A lone tyrosine sits on a helix of the anti-sigma factor antagonist from Actinosynnema, at a site otherwise made largely of small or nonpolar residues. This protein is the target, and the binder is a nanobody. All structures and binding effects described here come from computer prediction, not from experiment.

Target: MDGQTGAVTRESDGVLITRITGEVDAASTDPIRAEVLDQLDQATGALVLDLREVVFFGSSGISLLAESYARAQRRGLALAVVADQRAVLRPLQVTGMADSLLIKPTLDEAVEAVRAQARQG

Starting binder: QVQLVESGGGLVQPGGRLRLSCAASGFTSPPTIMQWYRQSPGTERELVAAILLRIGEPDYGDSVKGRFTISRDNAKTTVYLEMNSLKPEDTATYYCSALQGLDFYWGRGTQVTVSS

Numbering runs sequentially along each chain, not by an antibody scheme. At the start, the binder's CDR1 loop rests Thr32 on target Thr95, and Ile33 on target Ser59, Ile62 and Ser63. In CDR2, Asp59 hydrogen-bonds to the target's Ser60 and Ala26 backbone. In CDR3, Leu99, Leu102 and Phe104 gather around target Ala66.

Each candidate changes two binder residues in the running best, initially the starting binder. Changes carry forward only where stated.

## Candidate 1

Problem: Do alanine 50 to valine and leucine 99 to phenylalanine tighten binding?

Solution: No, predicted binding is weaker. Val50 in CDR2 presses on target Ser59 and Ser60, and binder Phe99 adds target Met97 to the Ala66 contact. CDR1, however, loses its contacts with target Thr95 and Ser59, suggesting that the added bulk displaces that loop.

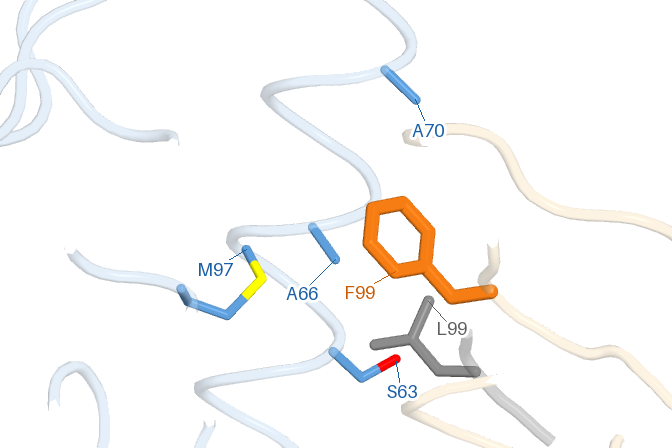
Leucine 99 to phenylalanine, old side chain gray and new orange, with target Ala66 and Met97 in blue. The close-ups each come from a single predicted structure, whose polar contacts are dashed; some don't hold up in repeat predictions, and the text doesn't count them.

## Candidate 2

Problem: Is leucine 102 to glutamine with phenylalanine 104 to glycine an upgrade or a downgrade?

Solution: A large predicted downgrade, with no reliable placement on the target. The original side chains cover target Ser63, Ala66, Glu67 and Tyr69. Making one polar and removing the other probably strips away hydrophobic packing on this helix.

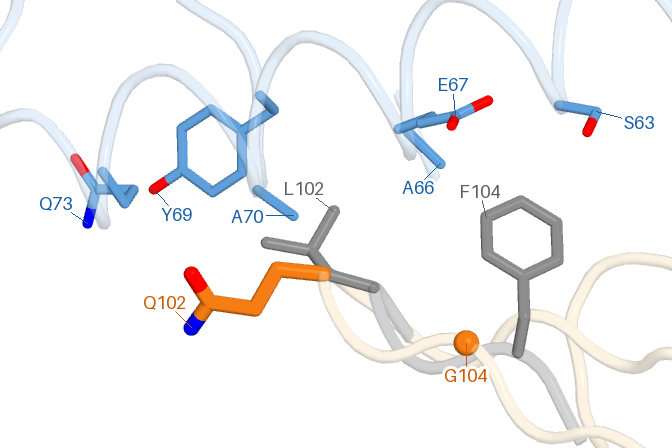
Leucine 102 to glutamine and phenylalanine 104 to glycine, near target Ala66, Glu67 and Tyr69.

## Candidate 3

Problem: If we change arginine 54 to alanine and leucine 102 to phenylalanine, do we lose affinity?

Solution: No, predicted affinity rises, and this becomes the running best. Binder Ala54 gives up a hydrogen bond to the backbone of target Val94. Binder Phe102 keeps target Ala66 and Tyr69 while reaching Met97, Ser100 and Leu101. The ring plausibly fills this mostly nonpolar patch better, though neither change is tested alone.

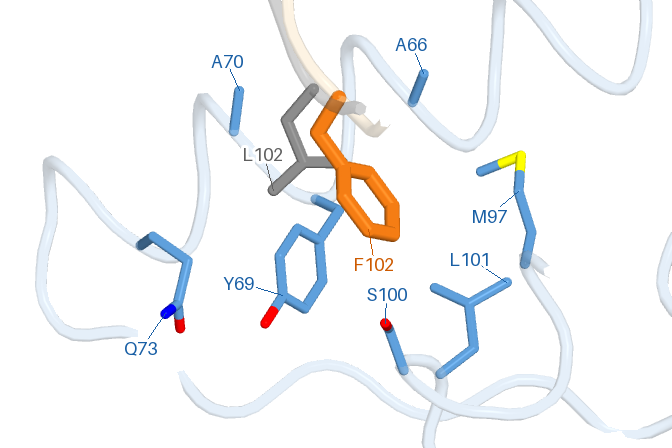
Leucine 102 to phenylalanine, among target Tyr69, Met97, Ser100 and Leu101.

## Candidate 4

Problem: With alanine 54 to tyrosine and aspartate 59 to leucine, does the binder hold more tightly?

Solution: No, far less tightly in the prediction, which finds no dependable pose. Leucine cannot reproduce aspartate's side-chain hydrogen bonding near target Ala26 and Ser60, and tyrosine may crowd the spot where alanine only grazes target Val94.

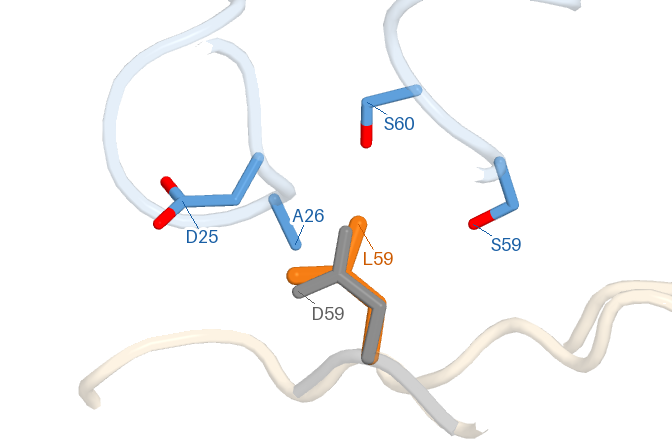
Aspartate 59 to leucine, overlaid on the earlier pose beside target Asp25, Ala26 and Ser60.

## Candidate 5

Problem: Is aspartate 59 to asparagine with phenylalanine 104 to isoleucine a step up or down?

Solution: A long step down in modelled binding, and the pose is uncertain. Asparagine removes a like charge near target Asp25 but also alters hydrogen bonding, while isoleucine replaces a ring lying on the target helix. Either could be responsible.

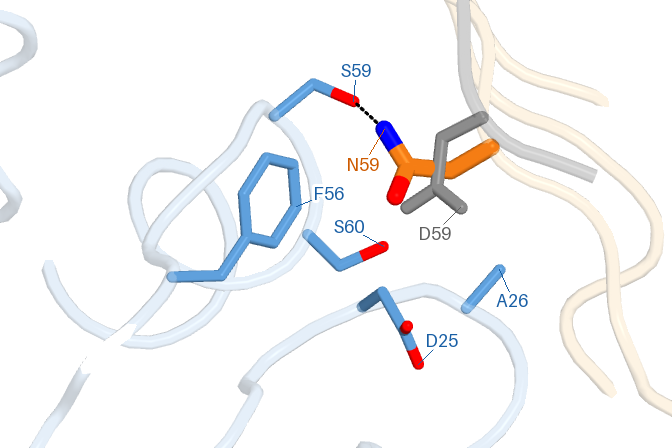
Aspartate 59 to asparagine, near target Asp25, Ala26 and Ser60.

## Candidate 6

Problem: Do isoleucine 33 to tryptophan and phenylalanine 102 to tyrosine cost affinity?

Solution: Yes, computed affinity falls sharply, and no convincing complex forms. Tryptophan may be too large for isoleucine's place against target Ser59 and Ile62, while tyrosine brings a hydroxyl into the largely nonpolar surroundings of target Met97.

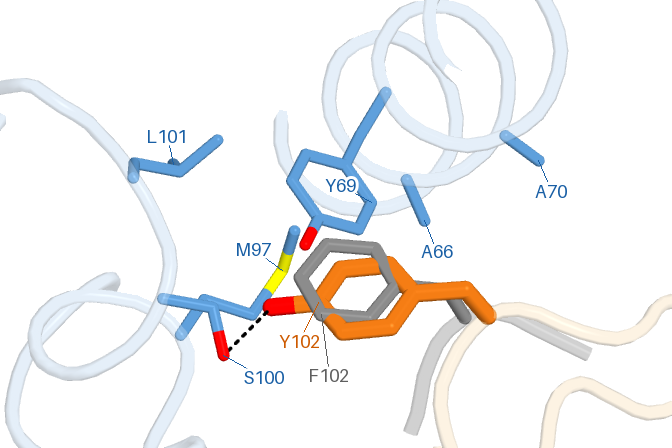
Phenylalanine 102 to tyrosine, beside target Tyr69, Met97 and Ser100.

## Candidate 7

Problem: Do isoleucine 33 to tyrosine and phenylalanine 102 to threonine give a tighter binder?

Solution: No, it is predicted to be far weaker and cannot be placed with confidence. Threonine is probably too short to span target Tyr69 and Met97 as phenylalanine does, and the new tyrosine may fit poorly against target Ile62.

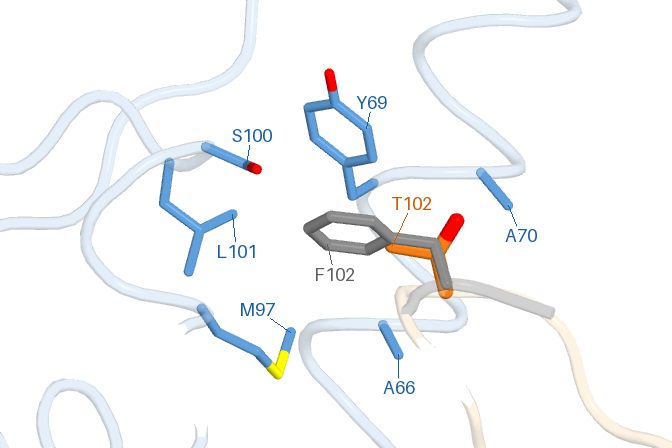
Phenylalanine 102 to threonine, overlaid on the earlier pose near target Tyr69 and Met97.

## Candidate 8

Problem: Is isoleucine 55 to valine with glutamine 100 to valine an upgrade or a downgrade?

Solution: A predicted upgrade, and both changes join the running best. Binder Ile55 only brushes target Val94, and neither the old glutamine nor either new valine touches the target consistently. The contacts do not explain this gain.

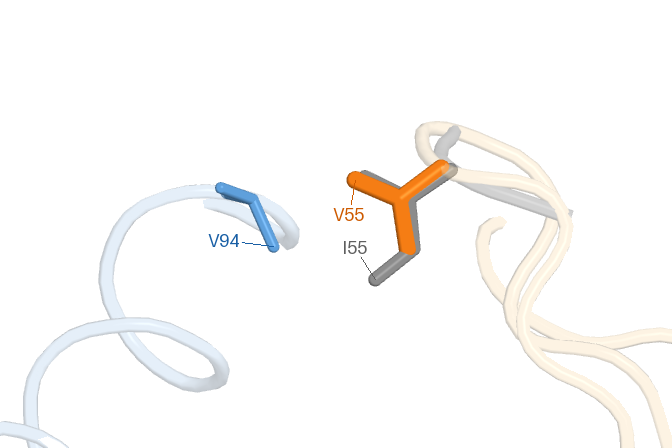
Isoleucine 55 to valine, near target Val94.

## Candidate 9

Problem: If we change isoleucine 33 to glutamate and leucine 52 to isoleucine, do we lose affinity?

Solution: Yes, predicted affinity drops steeply. The binder adopts another pose, with Glu33 forming a salt bridge to target Arg74 and binder Ile52 lying on target Glu67. A charge is probably unwelcome in isoleucine's former place against target Ile62.

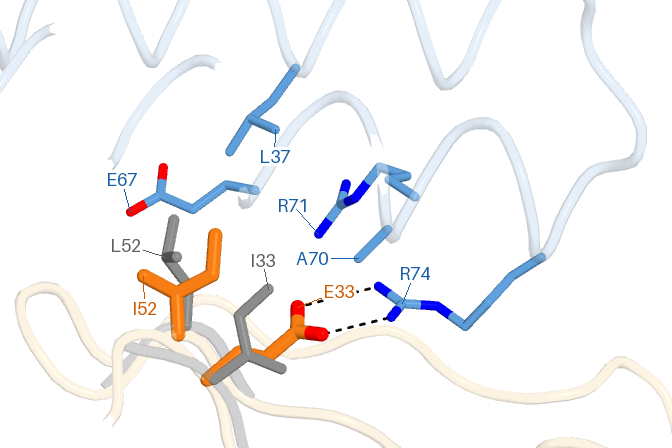
Isoleucine 33 to glutamate and leucine 52 to isoleucine near target Glu67 and Arg74, with the old binder overlaid on the new pose.

## Candidate 10

Problem: Do threonine 32 to serine and leucine 99 to methionine strengthen binding?

Solution: No, modelled binding weakens. Binder Ser32 still meets target Thr95, and binder Met99 keeps target Ala66 while adding Ile62. These contacts leave the loss unexplained, although holding a flexible methionine in place may carry a cost.

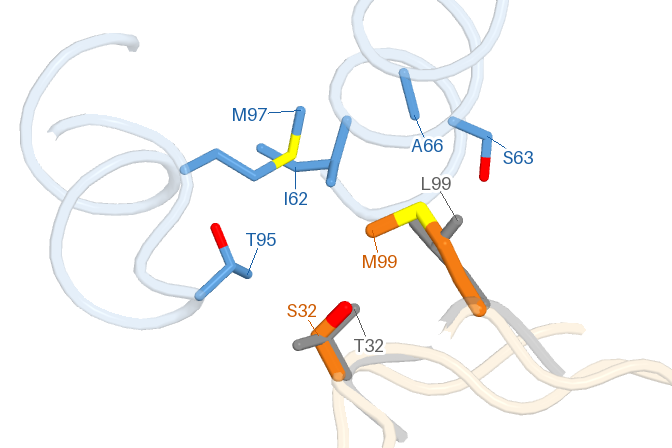
Threonine 32 to serine and leucine 99 to methionine, with target Ile62, Ala66 and Thr95.

## Candidate 11

Problem: Is alanine 54 to glycine with phenylalanine 104 to isoleucine an upgrade or a downgrade?

Solution: A large computed downgrade. Binder Ile104 touches target Glu67 instead of Ser63 and Ala66, and contacts with target Thr95 and Phe56 disappear elsewhere. The branched chain seems a poor substitute for the flat ring, though glycine may also loosen CDR2.

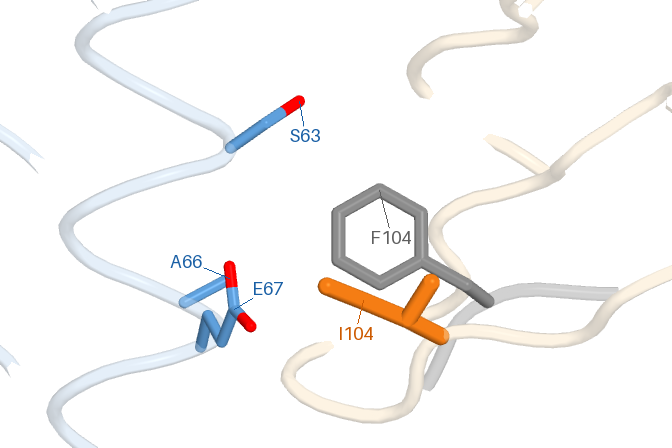
Phenylalanine 104 to isoleucine, beside target Ser63, Ala66 and Glu67.

## Candidate 12

Problem: Do threonine 32 to arginine and leucine 52 to isoleucine cost affinity?

Solution: No, predicted affinity improves, making this the running best. Where threonine simply rests on target Thr95, arginine hydrogen-bonds to the target backbone at Thr95 and Gly96 and lies against Met97. Binder Ile52 and Val55 settle onto target Ser59 and Val94 respectively, while binder Asp59 loses its bond to target Ser60. Arginine's reach plausibly helps, but the two changes cannot be separated.

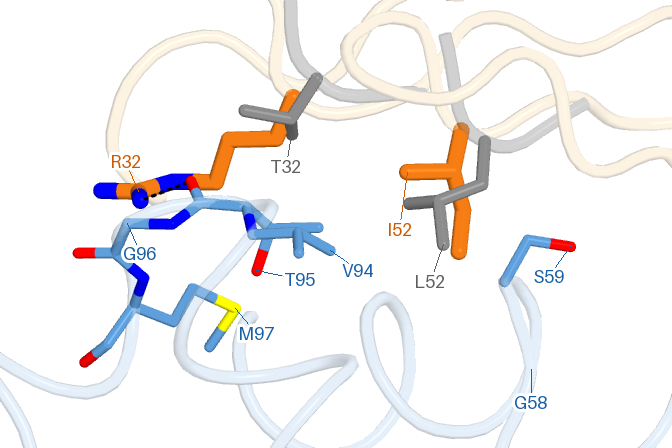
Threonine 32 to arginine and leucine 52 to isoleucine, with target Ser59, Thr95, Gly96 and Met97.

## Candidate 13

Problem: With isoleucine 33 to serine and aspartate 59 to asparagine, is binding tighter?

Solution: No, it is predicted to be far weaker, in a different pose. Binder Ser33 leaves the helix for target Thr95, and binder Asn59 trades target Asp25 and Ala26 for Arg90 and Val94. One or both original residues probably keep the binder oriented.

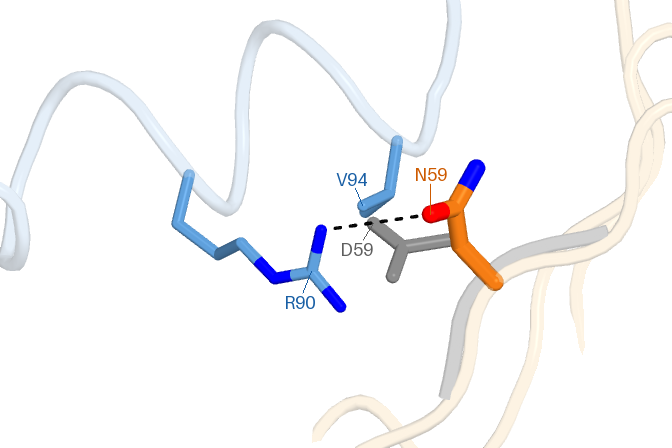
Aspartate 59 to asparagine near target Arg90 and Val94, with the old binder overlaid on the new pose.

## Candidate 14

Problem: Is glutamate 57 to aspartate with leucine 99 to phenylalanine a step up or down?

Solution: A long step down in predicted binding, with no trustworthy pose. Binder Glu57 only skims target Phe56 and Gly58, whereas binder Leu99 sits on target Ala66. As in candidate 1, the ring may be too bulky, though aspartate could contribute.

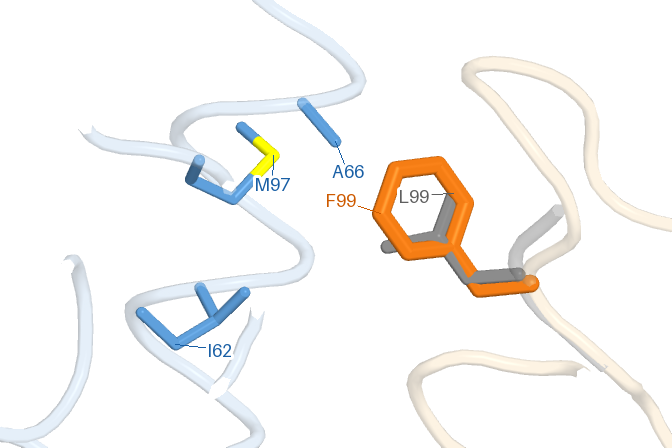
Leucine 99 to phenylalanine, near target Ile62, Ala66 and Met97.

## Candidate 15

Problem: If we change aspartate 59 to serine and phenylalanine 102 to tyrosine, do we lose affinity?

Solution: Yes, expected affinity falls greatly. Binder Tyr102 keeps the ring's contacts and adds a hydrogen bond to target Ser100. The new serine bonds to the target's Ser59 but abandons its Asp25 and Ala26. Losing that loop, burying a hydroxyl, or both may outweigh the new bonds.

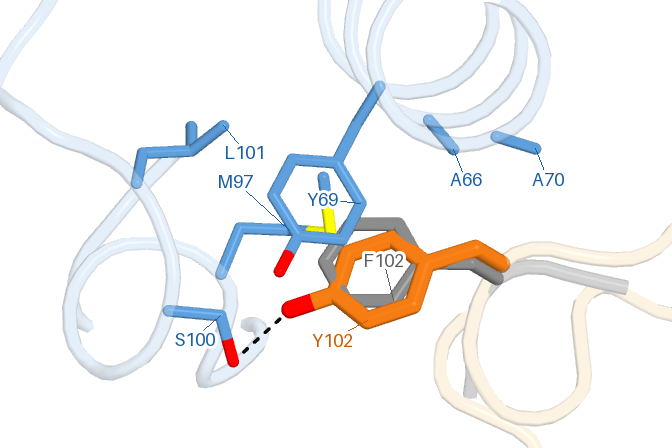
Phenylalanine 102 to tyrosine, among target Tyr69, Met97 and Ser100.

## Candidate 16

Problem: Do isoleucine 33 to leucine and valine 100 to lysine tighten binding?

Solution: No, computed binding is weaker. Binder Leu33 keeps target Ser59 and Ile62 but loses Ser63, hinting that side-chain shape matters. Lysine, like valine, makes no lasting target contact, though it could act indirectly.

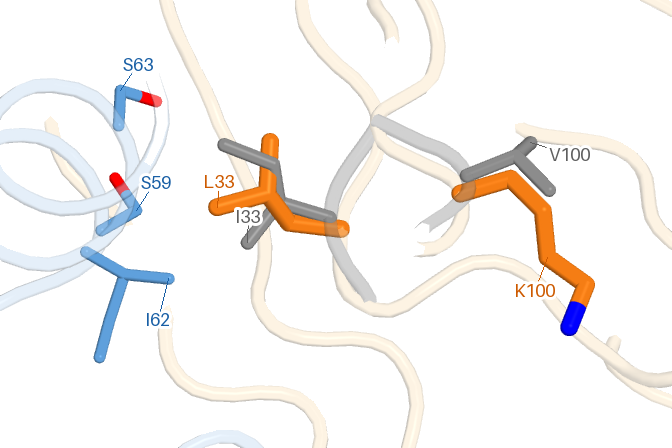
Isoleucine 33 to leucine and valine 100 to lysine, with target Ser59, Ile62 and Ser63.

## Candidate 17

Problem: Is arginine 32 to proline with phenylalanine 102 to isoleucine an upgrade or a downgrade?

Solution: A large predicted downgrade. Proline touches target Thr95 but cannot donate arginine's hydrogen bonds. Binder Ile102 keeps target Ala66 and Tyr69 and gains Ala70, but loses Met97 and Ser100. Both changes probably loosen the hold around target Met97.

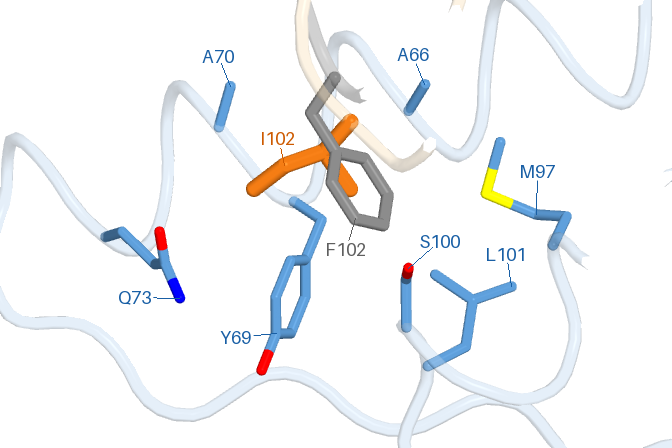
Phenylalanine 102 to isoleucine, near target Tyr69, Ala70 and Met97.

## What the target wants

The overall best is candidate 12, predicted to bind far better than the starting binder, with a confidently modelled interface. It carries Ala54 and Phe102 from candidate 3, Val55 and Val100 from candidate 8, and its own Arg32 and Ile52.

Final binder: QVQLVESGGGLVQPGGRLRLSCAASGFTSPPRIMQWYRQSPGTERELVAAIILAVGEPDYGDSVKGRFTISRDNAKTTVYLEMNSLKPEDTATYYCSALVGFDFYWGRGTQVTVSS

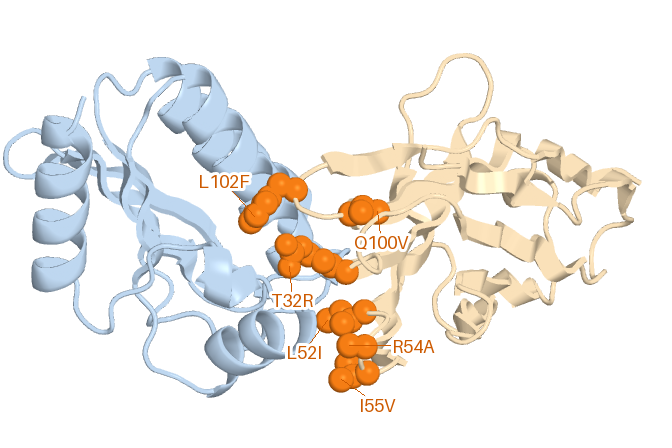
The final complex, target pale blue and binder pale orange, with side chains that differ from the start as orange spheres.

Because changes come in pairs, preferences at single positions are inferences. The predictions favor closely fitted hydrophobic cover on the target helix from Ser59 to Tyr69. On the binder, that means branched Ile33, medium-sized Leu99 and the rings of Phe102 and Phe104, with Phe102 bridging to target Met97. On either side they favor hydrogen bonds to the target backbone: a long donor, binder Arg32, for target Thr95 and Gly96, and a short acceptor, binder Asp59, for target Ala26. Binder Leu47, Ile52 and Val55 add smaller nonpolar contacts.

The predictions disfavor binders with an aromatic, polar or charged residue at 33, phenylalanine or methionine at 99, any tested replacement for Asp59, a missing ring at 102 or 104, or a hydroxyl on the ring at 102. They favor keeping these anchors seated over gaining new contacts at their expense.